The target was an acyl-CoA thioesterase, an enzyme that hydrolyses acyl-CoA thioesters. Its site was a patch of strands bordered by loops, and the binder was a 120-residue nanobody.

Target sequence: MEFRTRKLIKPEDLNAGHTLFGGQLLKWIDEEAAIYAMCQLNNRRVTTKFMSEINFISPARLGDVVEIGIETTKIGITSITFKCEARVKDSEKAIIQIDEIVFVNLNENGVPTPHKKNKL

Starting nanobody: QVKLQQSGGGLVQPGGSLRLSCAASESFTGNYIIGWYRQAPGNQRELVATIANNGATEYADSVKGRFTISRDNAKNTVYLQMNNLEPGDTAVYYCNLEKIPTLSRVEDYWGQGTQVTVSS

The predicted pose of the binder on its target:
């Protein structure tokens, strides 16, 4: 798994308890996974259909650098599935792990359509 | 669990024809797509034809005009008619049924594979 995206944790990213807001982290993960899906499928028309087994492991705090890693685990006819981890860059402590994020390839009319990515 | 039982295949001379069958253990329901893949030794699995639940079909460029995918809903069976076979069509052929994700992880099912050999 390669960690290609980095986010510096700023005051506006924190919850009331002074740790990284889980909703902000999930937003970054969905955006990064969508970009990764667009690149892998060579199509901007993708949509997130499912996320499973979200495990919040440890907090991130102000000034931490969070890196996000995404790895393809399954390639379907119309779909692509990733696993994801976000971790603190320096310590490599996991913040969150998501076992499955599913994207579906869409045509011009927003209908699921076969992509050309070969199976693993 | 849907089980896919394949039949057909075998040895044929160049220019010959074969029909592959893929029988499902239960009726196809919901939003799905069925595909035929092939894998020659040393190559990745390649999608060759798909048929959606609404009857829409798509073909790989390498097989257009020679291969036809069809479905018999009464028999829960999908067929691949392969005409004008070439040595480059030699591979193990797999059927795959993908339930297009709506509110769950990707569910897909594979047939056991069928050898097609095209040689003089």
């Amino acid at each position: 798994m390669e960690f290609r995206t980095r986010k510096l944790i700023k005051p506006e990213d924190l919850n009331a308890g002074h740790t990284l807001f889980g909703g902000q982290l999930l937003k970054w993960i969905d955006e990064e996974a969508a970009i990764y899906a667009m690149c892998q499928l060579n199509n901007r028309r993708v949509t997130t259909k499912f996320m499973s087994e979200i495990n919040f492991i440890s907090p991130a705090r102000l000034g931490d650098v969070v890196e996000i890693g995404i790895e393809t685990t399954k390639i379907g006819i119309t779909s692509i599935t990733f696993k994801c981890e976000a971790r603190v860059k320096d310590s490599e402590k996991a913040i969150i792990q998501i076992d499955e994020i599913v994207f579906v390839n869409l045509n011009e009319n927003g209908v699921p359509t076969p992509h050309k990515k070969n199976k693993l | 669990q849907v089980k896919l039982q394949q039949s057909g295949g075998g040895l044929v001379q160049p220019g010959g024809s074969l029909r592959l069958s893929c029988a499902a253990s239960e009726s196809f329901t919901g939003n799905y797509i069925i595909g035929w893949y092939r894998q020659a030794p040393g190559n990745q699995r390649e999608l060759v034809a798909t048929i959606a639940n609404n009857g829409a079909t798509e073909y790989a460029d390498s097989v257009k005009g020679r291969f036809t995918i069809s479905r018999d809903n009464a028999k829960n069976t999908v067929y691949l008619q392969m005409n004008n076979l070439e040595p480059g069509d030699t591979a193990v052929y797999y059927c795959n049924l993908e339930k297009i994700p709506t509110l769950s992880r990707v569910e897909d099912y594979w047939g056991q594979g069928t050898q097609v050999t095209v040689s003089s």

Every structure and outcome here reflects a computer's prediction of the interface rather than a lab measurement. Positions run sequentially along each chain and follow no antibody numbering scheme.

At the start, the binder's CDR3 lay across the target's strands around F50 and V102, while its CDR1, CDR2 and framework met the loops carrying I77 and P114. Each variant was built on the parent sequence, meaning the best design so far, and compared with it.

The first variant, E to A at position 58 with D to R at position 108, made the predicted interaction much weaker. It had no reliable pose. In CDR2, E58 had hydrogen bonded to the target's T113 and rested on P114, while D108 in CDR3 had formed salt bridges with the target's K74 and K119. Alanine cannot make that side-chain bond, and arginine would bring positive charge up to lysines, so either could have been responsible.

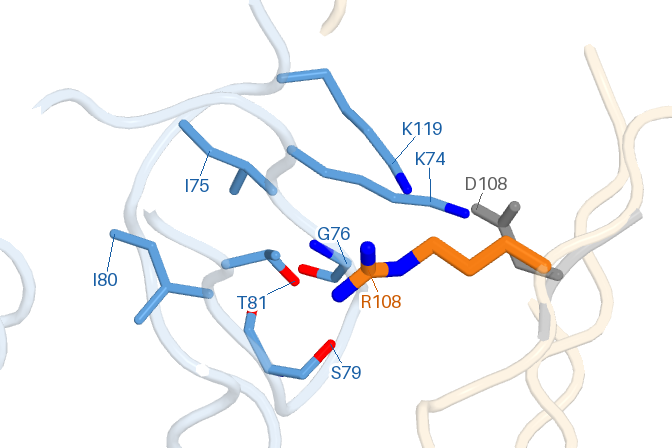
D to R at position 108 (old side chain gray, new orange), laid onto the parent's pose beside target residues including K74 and K119 (blue). Only one of the repeated predictions is pictured each time, with dashes for its possible hydrogen bonds; some don't hold up in repeat predictions, and the text doesn't count them.

With P to L at position 101 and L to D at position 103, the predicted advantage went heavily to the parent sequence. These CDR3 residues had faced nonpolar parts of the target, P101 sitting against V102 and V104, and L103 grazing F50. The variant could not be placed convincingly, perhaps because the loop lost proline's stiffness or because aspartate suited the phenylalanine poorly.

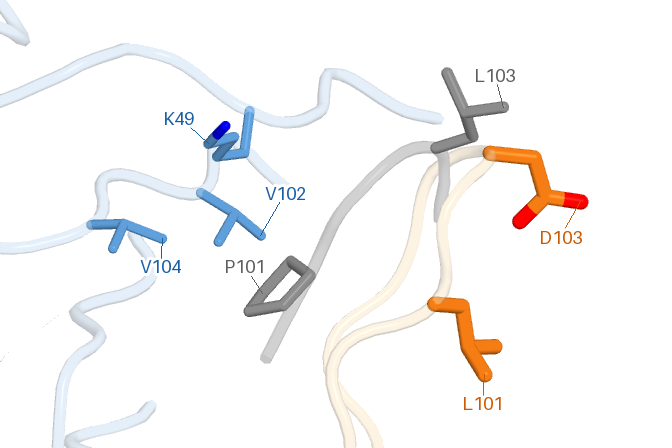
P to L at position 101 and L to D at position 103, laid onto the parent's pose near target K49, V102 and V104.

Grafting in V to I at position 106 improved the modelled grip. Valine had contacted the target's V102, whereas isoleucine lay against its K49 in a shifted pose. The backbone of binder residues P101 and T102 now hydrogen bonded to K49, although the binder's Y37 left K119, its E58 lost the bond to T113, and its R105 stopped packing against the target's E100. The extra carbon may have helped by reseating CDR3. This variant became the parent sequence.

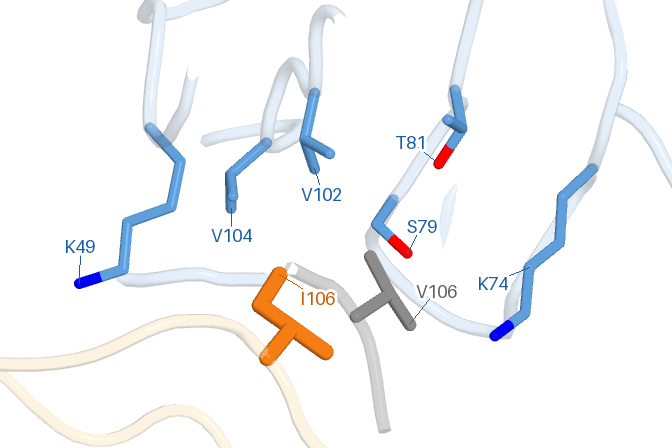
V to I at position 106, with target K49, V102 and V104.

For E to T at position 98, the prediction was a large loss of affinity. At the base of CDR3, the glutamate had nestled against the target's G76 and I77, hydrogen bonding to the backbone of I77 and T78 and to the hydroxyls of T78 and S79. Threonine, shorter and uncharged, probably could not reproduce that network, and no dependable pose emerged.

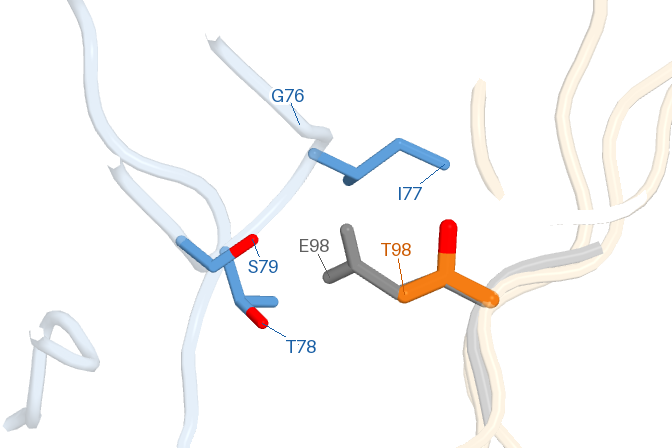
E to T at position 98, laid onto the parent's pose at target G76, I77, T78 and S79.

The variant with N to I at position 96 was predicted to be a weaker binder than its parent. Asparagine, at the start of CDR3, had only brushed the target's I77, and isoleucine pressed against it. Binder Y37 lost its own contact with I77, while binder Q44 reached K119 and E58 regained T113. The added nonpolar contact brought no net benefit.

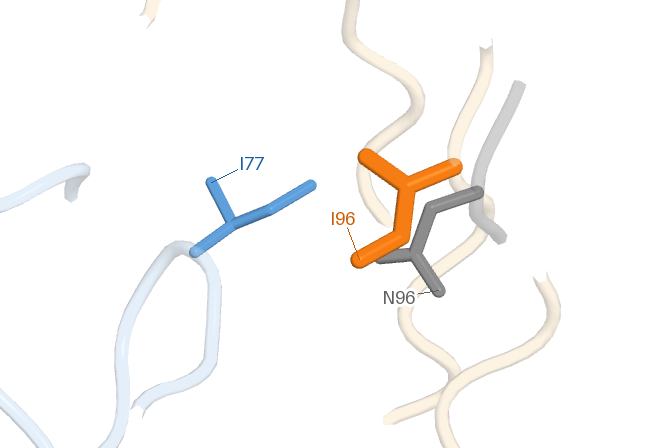
N to I at position 96, beside target I77.

Swapping in E to W at position 98 was expected to leave a much weaker binder. As with threonine, the model found no trustworthy arrangement. Since both a small side chain and a large one fared badly, the likely common cause was losing the carboxylate that engaged the target's loop from G76 to S79.

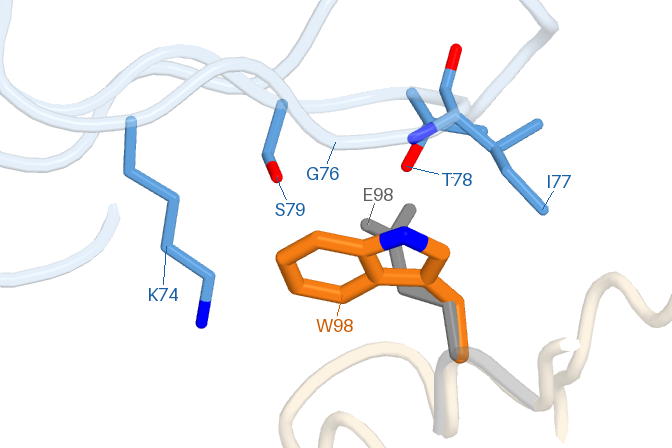
E to W at position 98, laid onto the parent's pose near target K74 and G76 to S79.

Relative to the parent sequence, N to K at position 31 with I to L at position 34 weakened the computed interaction sharply. These CDR1 residues had been marginal, N31 skimming the target's P112 and I34 its I77, yet the variant had no credible pose. Such light contacts did not explain the result, though a change in the nanobody's own packing might have.

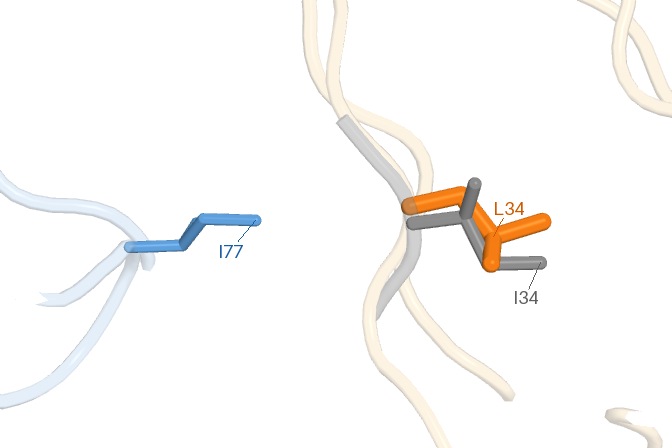
I to L at position 34, beside target I77.

Between N to P at position 96 and the parent sequence, the prediction favored the parent. Like isoleucine, proline made fuller contact with the target's I77, and binder E58 recovered its bond to T113. The contacts again failed to account for the decline, but both substitutions removed a polar amide that may have supported the base of CDR3.

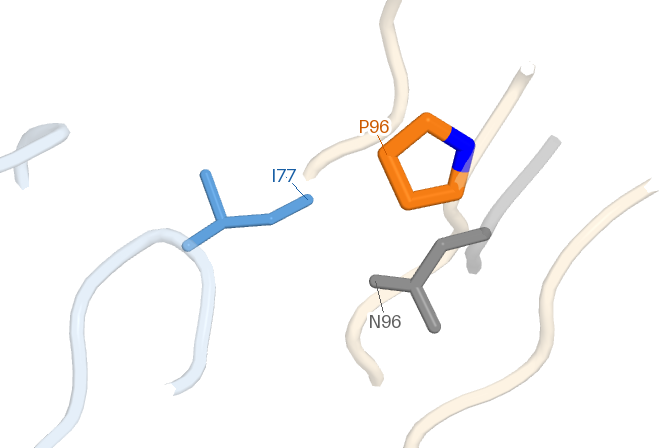
N to P at position 96, beside target I77.

Introducing N to D at position 31 and R to K at position 105 left the predicted grip about the same. Aspartate gave up the faint contact with the target's P112. In CDR3, R105 had lain on the target's F50, hydrogen bonded to S52 and formed a salt bridge with E100, and lysine kept only the F50 contact. That suggested a long side chain over the ring mattered more than the polar bonds, unless the other substitution masked a loss. The parent sequence was kept.

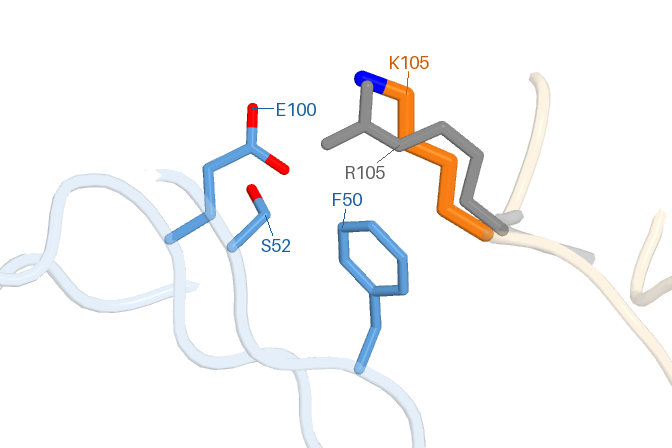
R to K at position 105, with target F50, S52 and E100.

The computed result of T to H at position 50 with P to G at position 101 was a steep drop in affinity. In CDR2, T50 had sat at the fringe of the target's I77 and P114, and the backbone of binder P101 had bonded to K49. Histidine might have crowded the interface, or glycine might have made CDR3 too flexible. With no settled pose, neither could be singled out.

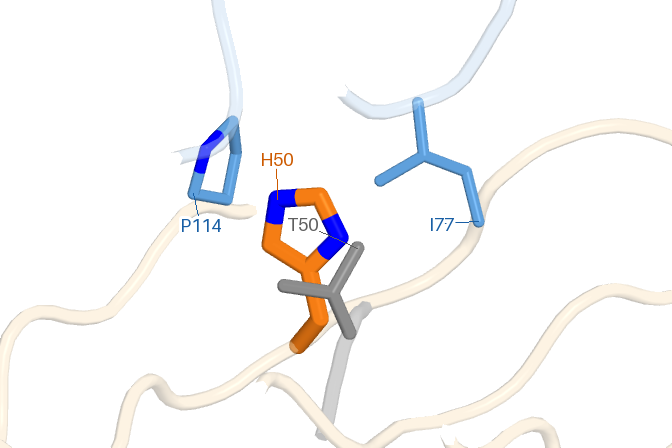
T to H at position 50, near target I77 and P114.

The variant carrying T to R at position 102 and S to G at position 104 was probably the stronger binder, according to the model. Arginine kept the backbone hydrogen bond to the target's K49, while glycine lost the one serine had made and just grazed F50. Binder E58 regained its bond to T113, and R105 again packed against the target's E100. Arginine showed no side-chain contact, so a better loop shape was a plausible explanation. Both substitutions were carried forward.

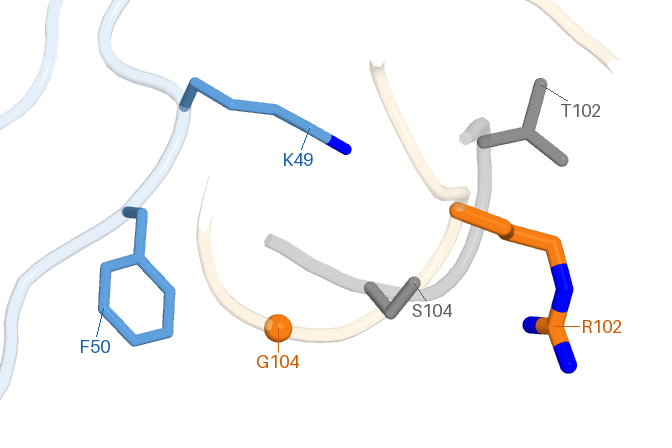
T to R at position 102 and S to G at position 104, with target K49 and F50.

Putting in E to D at position 58 and G to P at position 104 gave a far weaker predicted binder. It had no well-defined pose. Aspartate kept the charge but may have been too short to reach the target's T113 and P114 as glutamate had. Proline, for its part, would have restricted the CDR3 backbone near the target's F50, where glycine had allowed freedom.

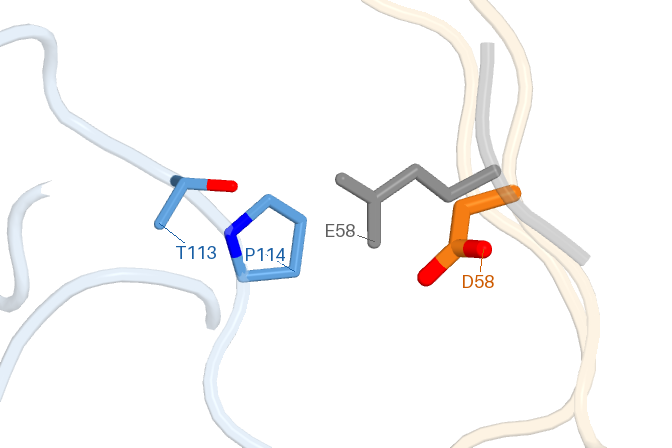
E to D at position 58, with target T113 and P114.

Making T to L at position 50 and R to H at position 105 greatly weakened the modelled interaction. Binder T50 had by then settled against the target's P114, and R105 engaged its F50, S52 and E100. Leucine added bulk, while histidine lacked the reach and steady charge of arginine or lysine. Either might explain why the variant could not be docked with any certainty.

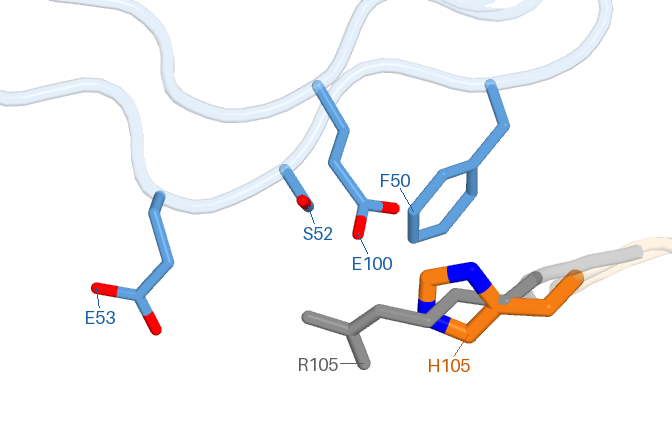
R to H at position 105, with target F50, S52, E53 and E100.

Against I to N at position 33 with G to D at position 35, the parent sequence held a wide predicted advantage. In CDR1, I33 had covered the target's I77, T78 and P114, and G35 had lain just beside I77. Both substitutions put polar groups against a largely nonpolar surface, probably costing desolvation without offering good partners. No convincing complex was obtained.

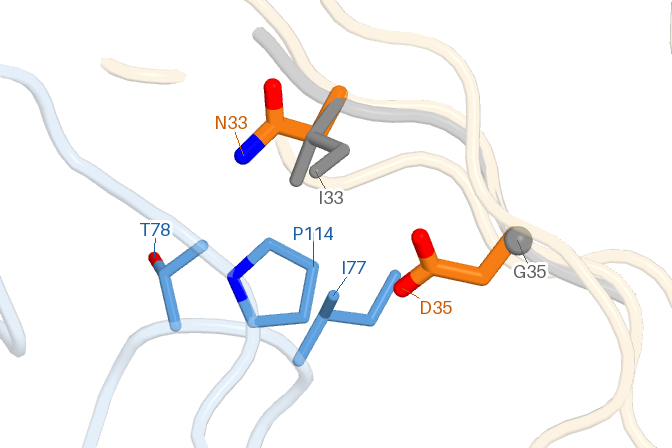
I to N at position 33 and G to D at position 35, laid onto the parent's pose near target I77, T78 and P114.

Adding N to I at position 31 and D to Y at position 108 tightened the computed grip. Isoleucine, like asparagine, only skimmed the target's P112. Tyrosine traded aspartate's salt bridge with the target's K74 for packing against that lysine and a hydrogen bond to S79, while binder I33 lost touch with P114. The contacts pointed toward tyrosine, although the substitutions were not tested separately. Both entered the parent sequence.

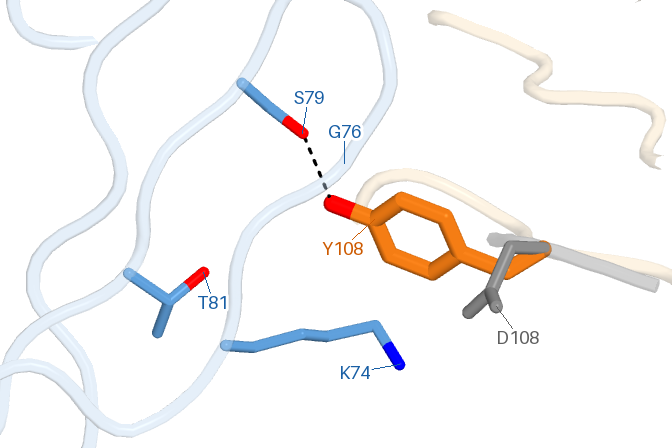
D to Y at position 108, with target K74, G76, S79 and T81.

For Y to H at position 108, the model forecast a loss of affinity. Histidine still lay against the target's K74 but made no hydrogen bond to S79. This single substitution showed that tyrosine mattered, presumably through its larger ring and the reach of its hydroxyl.

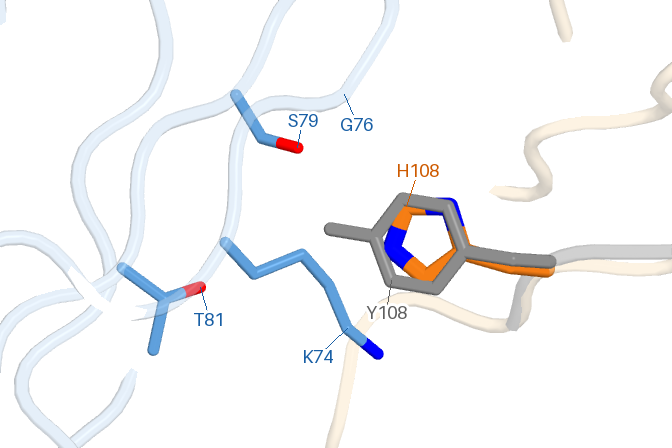
Y to H at position 108, with target K74, G76, S79 and T81.

The variant with T to F at position 50 and E to L at position 98 was predicted to bind far more weakly than the parent. Its placement on the target was unresolved. Leucine could make none of glutamate's side-chain bonds to the target's I77, T78 and S79, and phenylalanine may have been too large beside P114. Position 50 was never changed alone, so its share remained uncertain.

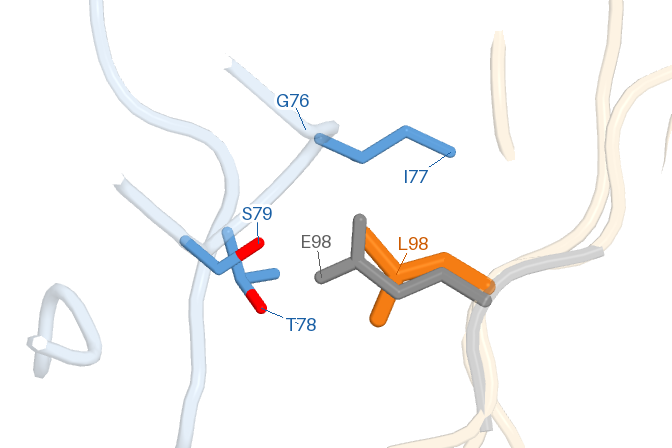
E to L at position 98, laid onto the parent's pose at target G76, I77, T78 and S79.

The best design overall therefore carried N to I at position 31, T to R at position 102, S to G at position 104, V to I at position 106 and D to Y at position 108. It was predicted to bind far better than the start, with a confidently modelled interface in which binder I106 rested on the target's V102.

Final nanobody: QVKLQQSGGGLVQPGGSLRLSCAASESFTGIYIIGWYRQAPGNQRELVATIANNGATEYADSVKGRFTISRDNAKNTVYLQMNNLEPGDTAVYYCNLEKIPRLGRIEYYWGQGTQVTVSS

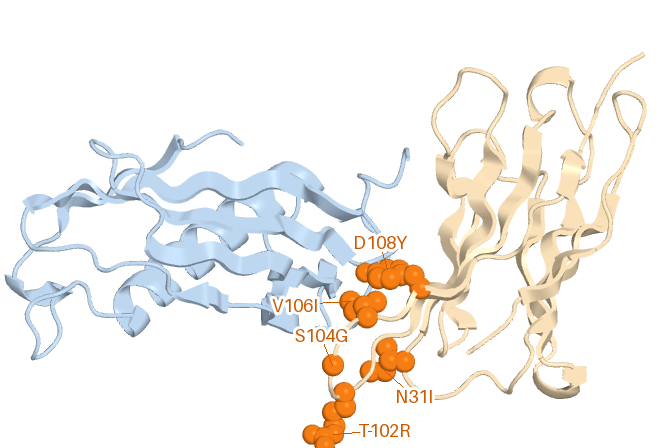
The whole final complex, with the target pale blue, the binder pale orange and side chains that differ from the start as orange spheres.

Above all, the predictions favored a glutamate at binder position 98, hydrogen bonded into the target's loop from G76 to S79. They also favored tyrosine at 108 against the target's K74 and S79, isoleucine at 106 over the strands, and a long, positive side chain at 105 across F50. The preferred CDR3 had proline, arginine and glycine at 101, 102 and 104, and bonded to the target's K49 through its backbone. On less direct evidence, the target's I77 and P114 region suited nonpolar binder residues such as I33 and Y37, a small residue at 50, and glutamate at 58 reaching T113.

The clearest things to avoid were replacing the binder's E98, putting isoleucine or proline at 96, and shortening Y108 to histidine. Bulk at 50, polar groups at 33 and 35, loss of P101, proline at 104 and arginine at 108 also accompanied much poorer predictions, though only in paired substitutions.